Biochemist: The target is large ribosomal subunit protein bL21 from Similichlamydia: MDLAYAVARTGGKQYKFEPGHYVDVELLGAESGQTLELCDVLAIRENGGKLVLGSPFIPGAKVVVRVLGSVAGEKLIFFRYKRRKRCRRRLGHRQKYSRIEVLEIVRG

The starting design is a helical minibinder: GEEEEEEFLGAISGMTIDEVIEKAKKYGKKKEKLVKAVFKHLEKEIDIPEFKKEAKEEKKEALEEVRQ

Modelled complex:
Amino acid sequence: MDLAYAVARTGGKQYKFEPGHYVDVELLGAESGQTLELCDVLAIRENGGKLVLGSPFIPGAKVVVRVLGSVAGEKLIFFRYKRRKRCRRRLGHRQKYSRIEVLEIVRG
Amino acid sequence: GEEEEEEFLGAISGMTIDEVIEKAKKYGKKKEKLVKAVFKHLEKEIDIPEFKKEAKEEKKEALEEVRQ
Repeated sequence: MDLAYAVARTGGKQYKFEPGHYVDVELLGAESGQTLELCDVLAIRENGGKLVLGSPFIPGAKVVVRVLGSVAGEKLIFFRYKRRKRCRRRLGHRQKYSRIEVLEIVRG
Repeated sequence: GEEEEEEFLGAISGMTIDEVIEKAKKYGKKKEKLVKAVFKHLEKEIDIPEFKKEAKEEKKEALEEVRQ
């Protein structure tokens, strides 16, 4: 809890990353077990409440994560009109996310 | 003016808030305005609700410290 966290952007969205926790983020296109570095770090909270500021990004900072897998989101609404045409290929879309484990935060 | 704020914002990237406060104190009468500009920038760029709540507390403390 009093350990560092980082606010970083990936997939056009921002997340709070705490070491030892997982986060579900916009799909990263990486495979399970793969380690990635997220470099768009906006802020870091360091030991004892010290805040490290970006303008807007902290140079050299990164969040090291490991991909745990993908998670399916809520399924989108069915297109009932197409059901009458017996369309075998539906435009069903389920929002997918990457579940990533936060390994460490590097300040740069 | 706005040019000073942009220059200050560019100069503080990667600093801790304590370092930002000490740097702002060197700007004399404008020190509070510069600290406010830093937090305005953070509020604009970061959309995490938890962080925004923390930043409001941090801003109050930073302004109090810079005035001394």

How does it sit?

Structural biologist: Every structure and binding effect here comes from computation, not measurement. The binder's first loop and the start of its second helix form backbone hydrogen bonds with target Leu51 and Leu53. Its Ile46, Ile48 and Phe51 cover a patch including target Val7, Leu42 and Ala43, while acidic side chains meet the target's Lys16, Arg45 and Lys50.

Biochemist: The first round puts leucine in place of Asp47 and tyrosine in place of Ile48. What happens?

Structural biologist: Asp47 touches target Gln14, and Ile48 lies against target Val7, Gln14 and Tyr15. The pair is predicted to be deleterious. Tyrosine reaches target Lys16 but leaves Gln14 and Tyr15, so its ring may fit poorly.

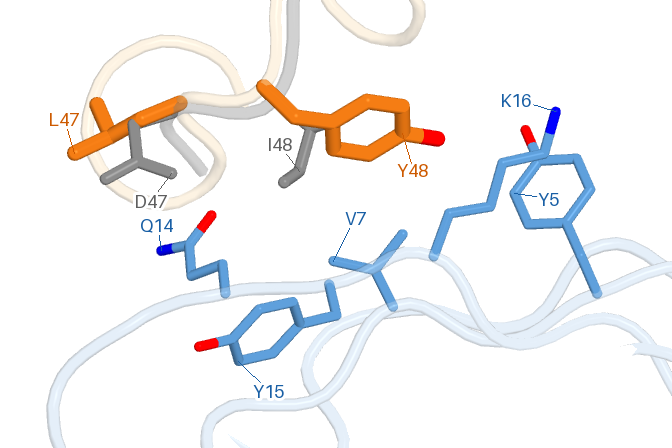
Tyrosine in place of Ile48 and leucine in place of Asp47 near target Val7, Gln14 and Tyr15, with old side chains gray, new ones orange and target residues blue. In every panel, a dashed line is a polar contact in that particular model; the text counts only contacts that most of the models share.

Biochemist: What about serine in place of Gly14, valine in place of Met15, glutamine in place of Val38 and aspartate in place of Glu58?

Structural biologist: The backbones of Gly14 and Met15 bond to target Leu53, which Val38 grazes; Glu58 pairs with target Arg45. The modelled interaction gets much weaker. Serine loses glycine's hydrogen bond, and bonds to target Ser55 disappear, suggesting a disturbed binder loop.

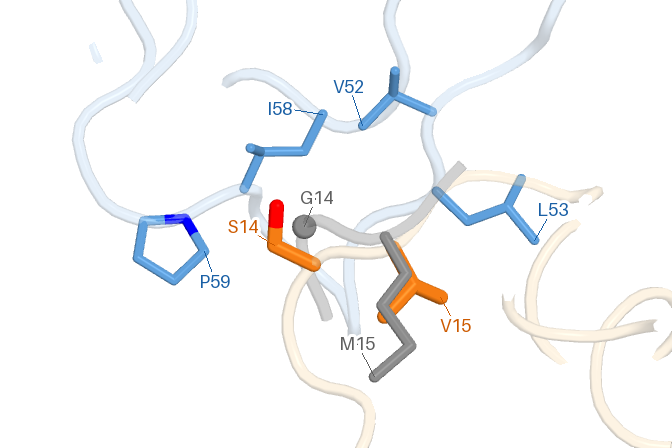
Serine in place of Gly14 and valine in place of Met15, beside target Leu53, Ile58 and Pro59.

Biochemist: And valine in place of Leu9, with alanine in place of Ser13?

Structural biologist: Both hydrogen-bond to target Ser55, and Ser13 also engages target Phe57 and Pro59. These swaps are predicted to be beneficial and enter the parent sequence. Valine keeps its backbone bond, alanine retains only the Pro59 contact, and binder Phe51 gains target Val7. The serine's hydrogen bonds appear dispensable.

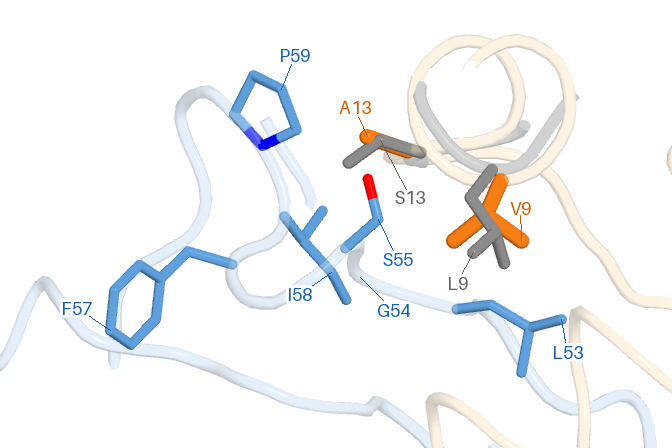
Alanine in place of Ser13 and valine in place of Leu9, near target Ser55, Phe57 and Pro59.

Biochemist: Next comes valine in place of Ile17 and methionine in place of Ile48.

Structural biologist: Ile17 bonds to target Leu51 backbone to backbone; Ile48 covers target Val7, Gln14 and Tyr15. The design is more likely to bind, by the model, so both carry forward. Valine nestles against target Lys50, Leu51 and Leu53, methionine adds target Lys16, and binder Glu58 gains a bond to Leu51. Closer packing at either site could be responsible.

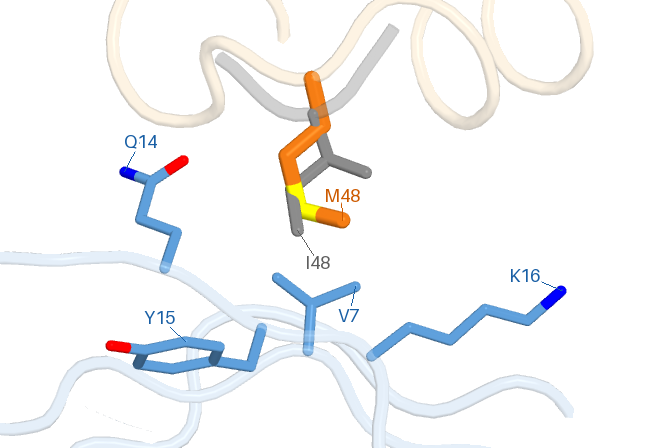
Methionine in place of Ile48, with target Val7, Gln14, Tyr15 and Lys16.

Biochemist: Suppose we have tyrosine in place of Met15, methionine in place of Val38, phenylalanine in place of Glu45 and glutamine in place of Met48?

Structural biologist: Met15 and Val38 meet target Leu53, Glu45 touches target Gln14 and Pro56, and Met48 spans its patch. The set is predicted to be severely damaging. Glutamine holds only target Tyr15, perhaps because a polar amide suits the surface around Val7 poorly, though the other swaps may contribute.

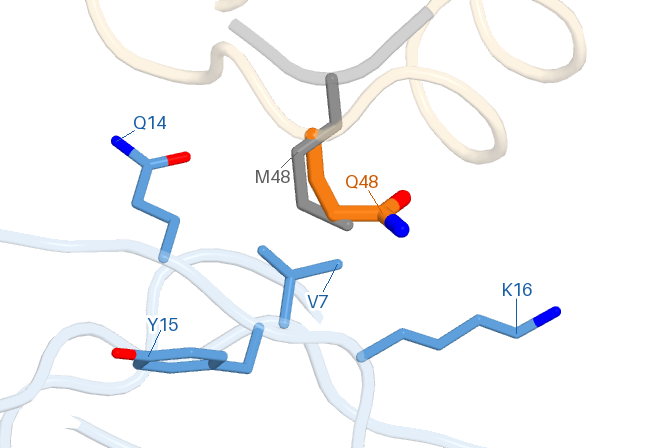
Glutamine in place of Met48, near target Val7, Gln14, Tyr15 and Lys16.

Biochemist: How about arginine in place of Glu45 and leucine in place of Glu58?

Structural biologist: Glu45 rests against target Pro56; Glu58 engages target Arg45, Lys50 and Leu51. The modelled interaction gets weaker. Arginine preserves the old contacts, but leucine only touches Leu51. Losing a salt bridge on this basic surface is a plausible cost.

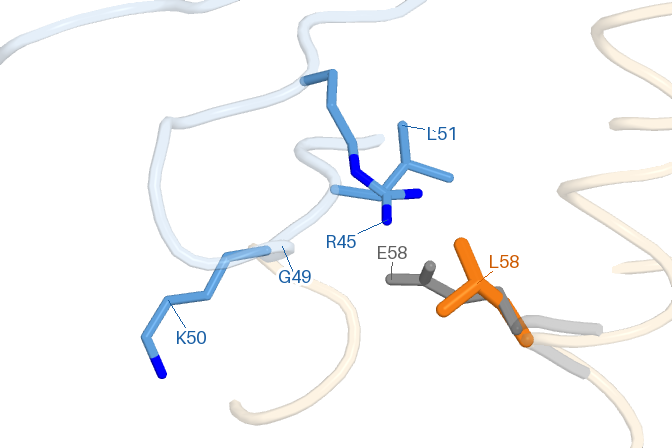
Leucine in place of Glu58, beside target Arg45, Lys50 and Leu51.

Biochemist: At the same positions, methionine in place of Glu45 and aspartate in place of Glu58?

Structural biologist: Those glutamates again start against target Pro56 and Arg45, respectively. This combination is predicted to be neutral, and the parent sequence stays. Methionine maintains the contacts, and aspartate keeps the salt bridge while releasing target Lys50 and Leu51. The charge may matter more than the reach.

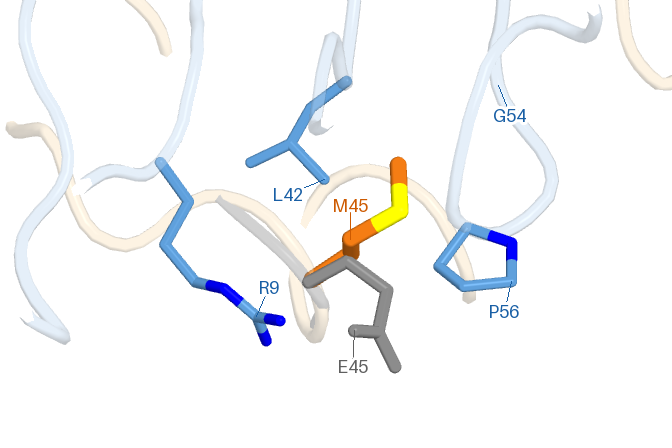
Methionine in place of Glu45, near target Arg9, Leu42 and Pro56.

Biochemist: What does tyrosine in place of both Asp47 and Met48 do?

Structural biologist: Asp47 has a backbone bond to target Gln14, and Met48 stretches from target Val7 to Lys16. Binding becomes far less likely, by the model. The bond survives, but binder Tyr48 touches only Lys16, and binder Ile46 leaves Val7. Rigid rings probably cannot follow this surface.

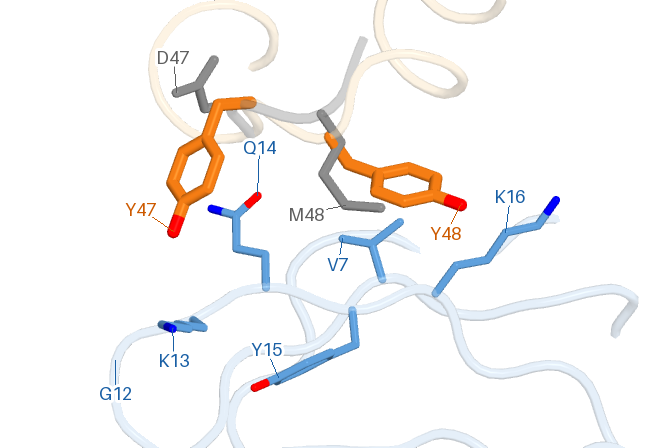
Tyrosine in place of both Met48 and Asp47, near target Val7, Gln14, Tyr15 and Lys16.

Biochemist: Then isoleucine in place of Val20 and phenylalanine in place of Val38?

Structural biologist: Both valines just brush target Leu53. The swaps are predicted to be strongly deleterious. Phenylalanine presses against Leu53, isoleucine makes no lasting contact, and contacts with target Tyr5, Lys50 and Arg107 are lost elsewhere. Extra bulk may shift the binder's helices.

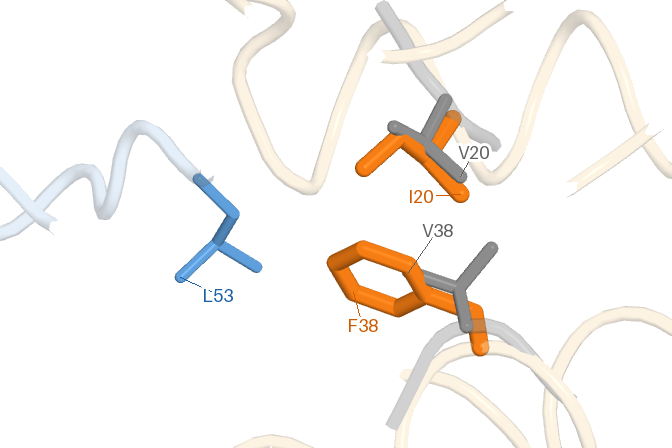
Phenylalanine in place of Val38 and isoleucine in place of Val20, beside target Leu53.

Biochemist: Take valine in place of Asp18, with arginine in place of Glu45.

Structural biologist: Asp18 forms a salt bridge with target Lys50, and Glu45 meets target Gln14 and Pro56. The prediction is a damaging change. Arginine retains those contacts, but valine hardly reaches the lysine. Either the broken bridge or added positive charge near a basic target could explain it.

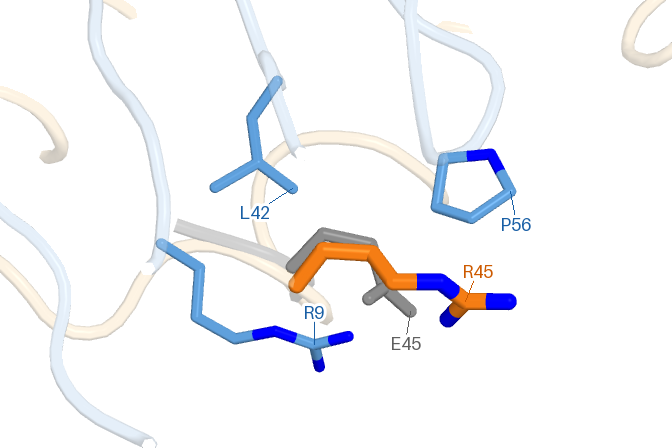
Arginine in place of Glu45, near target Arg9, Leu42 and Pro56.

Biochemist: Now leucine in place of Val38, glutamate in place of Asp47, methionine in place of Glu54 and aspartate in place of Glu61?

Structural biologist: Val38 and Glu61 skim target Leu53 and Lys50, Asp47 bonds to target Gln14, and Glu54 holds target Tyr5 and Arg45. The modelled interaction weakens sharply. Binder Glu47 gains a salt bridge to target Arg9, but methionine trades both polar bonds for contact with target Leu51, probably a poor exchange.

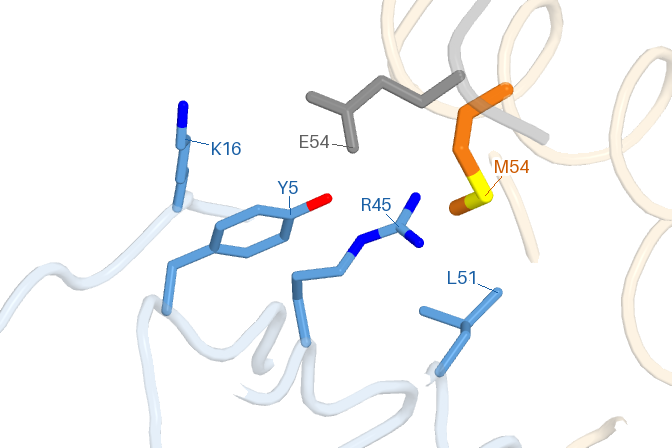
Methionine in place of Glu54, among target Tyr5, Arg45 and Leu51.

Biochemist: And phenylalanine in place of Val38, with glutamine in place of Glu58?

Structural biologist: Val38 lies at the edge of target Leu53; Glu58 contacts target Arg45, Lys50 and Leu51. This design is much less likely to bind, by the model. Glutamine keeps all but the salt bridge, and phenylalanine again leans on Leu53. Lost charge and crowding are both suspects.

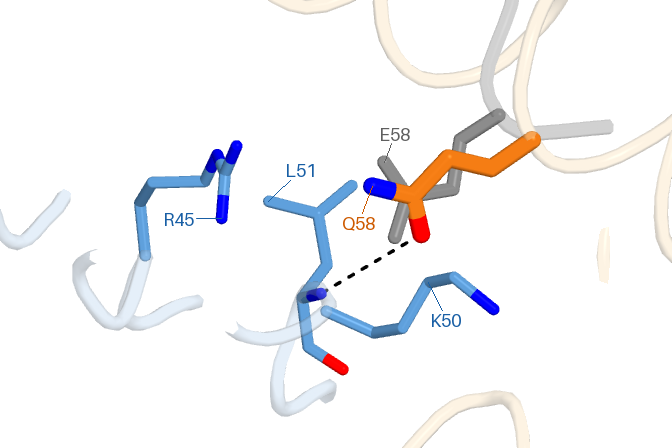
Glutamine in place of Glu58, beside target Arg45, Lys50 and Leu51.

Biochemist: What if two original residues return, leucine in place of Val9 and isoleucine in place of Met48?

Structural biologist: Val9 bonds to target Ser55, and Met48 touches target Val7, Gln14, Tyr15 and Lys16. The reversal is predicted to be deleterious. All those contacts persist, so they do not explain it.

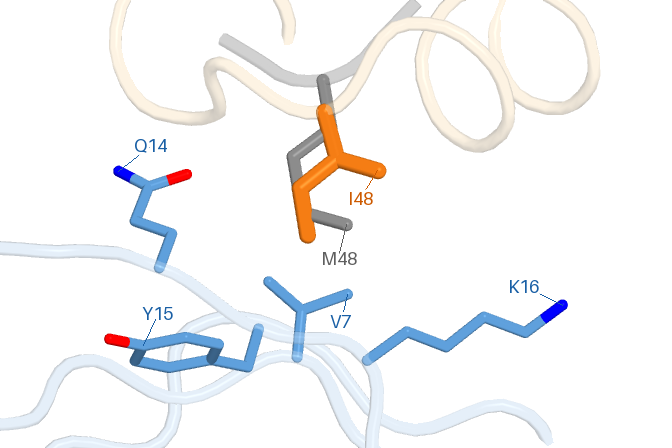
Isoleucine in place of Met48, with target Val7, Gln14, Tyr15 and Lys16.

Biochemist: How do valine in place of Met15 and glutamate in place of Asp47 fare?

Structural biologist: The old residues make backbone bonds to target Leu53 and Gln14, respectively. The swaps are predicted to be highly damaging. Both bonds remain, yet binder Ile46 and Met48 lose target Val7. These loop side chains may help position their neighbours.

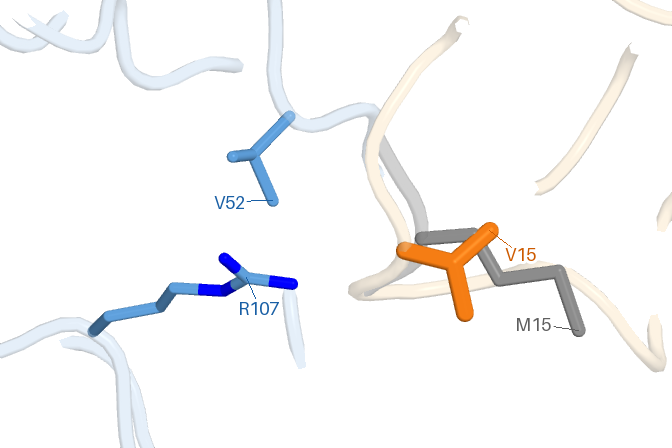
Valine in place of Met15, near target Val52 and Arg107.

Biochemist: Consider phenylalanine in place of Gly14 and leucine in place of Glu54.

Structural biologist: Gly14 bonds to target Leu53 and Arg107; Glu54 to target Tyr5 and Arg45. Binding is far less likely, by the model, and the binder's placement is too uncertain to read contacts. Perhaps the loop needs glycine's flexibility, and leucine cannot supply glutamate's polar bonds.

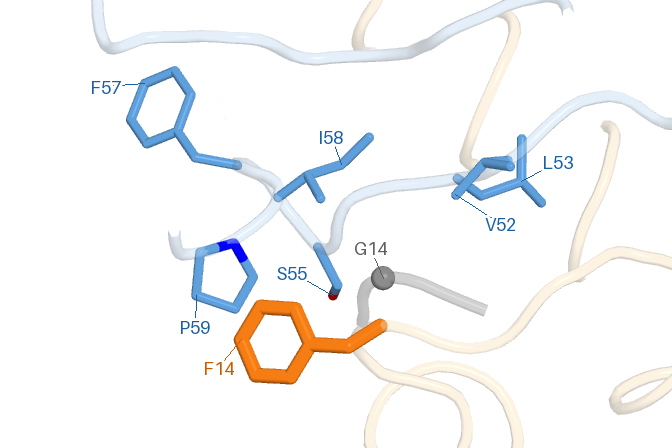
Phenylalanine in place of Gly14, near target Leu53, Ile58 and Pro59.

Biochemist: What about tryptophan in place of Glu45, leucine in place of Ile46, isoleucine in place of Glu58 and glutamine in place of Glu61?

Structural biologist: Glu45 meets target Pro56, Ile46 target Val7 and Leu42, and Glu58 target Arg45, while Glu61 grazes target Lys50. The modelled interaction gets weaker. Tryptophan keeps Pro56, but leucine abandons both nonpolar partners and the Arg45 bridge from binder position 58 goes. Either loss could matter.

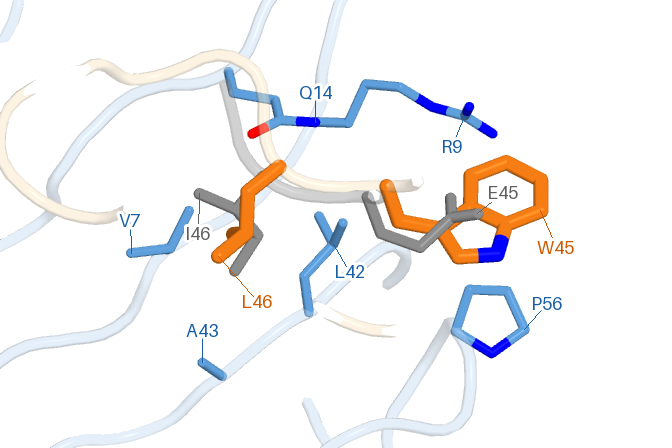
Tryptophan in place of Glu45 and leucine in place of Ile46, near target Val7, Leu42 and Pro56.

Biochemist: And proline in place of Glu2, valine in place of Ile21, lysine in place of Glu57 and aspartate in place of Glu58?

Structural biologist: Only Glu58 steadily touches the target, at Arg45, Lys50 and Leu51. The set is predicted to be advantageous and becomes the parent sequence. Aspartate keeps the salt bridge and touches Leu51; the others stay off the interface. The contacts do not explain the gain, which might arise within the binder's fold.

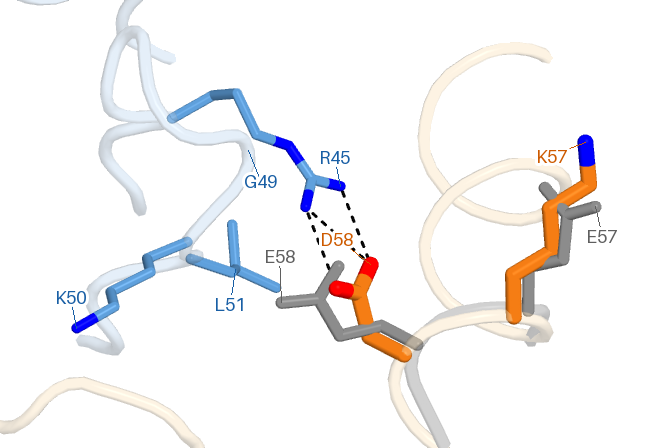
Aspartate in place of Glu58 and lysine in place of Glu57, near target Arg45, Lys50 and Leu51.

Biochemist: Which design comes out best overall?

Structural biologist: That one, far more likely to bind than the start, by the model, and with a confidently predicted interface: GPEEEEEFVGAIAGMTVDEVVEKAKKYGKKKEKLVKAVFKHLEKEIDMPEFKKEAKKDKKEALEEVRQ

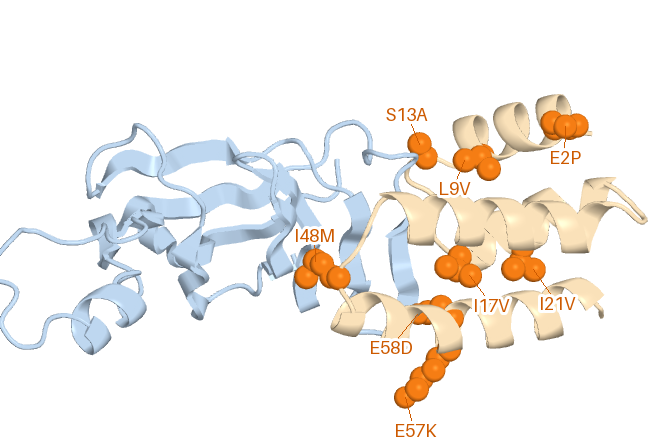
The final complex, with the target pale blue, the binder pale orange and side chains differing from the start as orange spheres.

Biochemist: So what does this target want?

Structural biologist: The predictions favor backbone bonds from binder Gly14, Met15 and Val17 to target Leu53 and Leu51, with valine at binder position 9 and alanine at 13. They favor nonpolar Ile46, Met48 and Phe51 on the binder around target Val7, and acids at binder positions 18, 54 and 58 facing target Lys50 and Arg45.

They disfavor designs that remove those acids, replace binder Gly14, Met15 or Asp47, enlarge binder Val38, or put tyrosine or glutamine at binder position 48. Since every swap comes with others, these preferences remain inferences.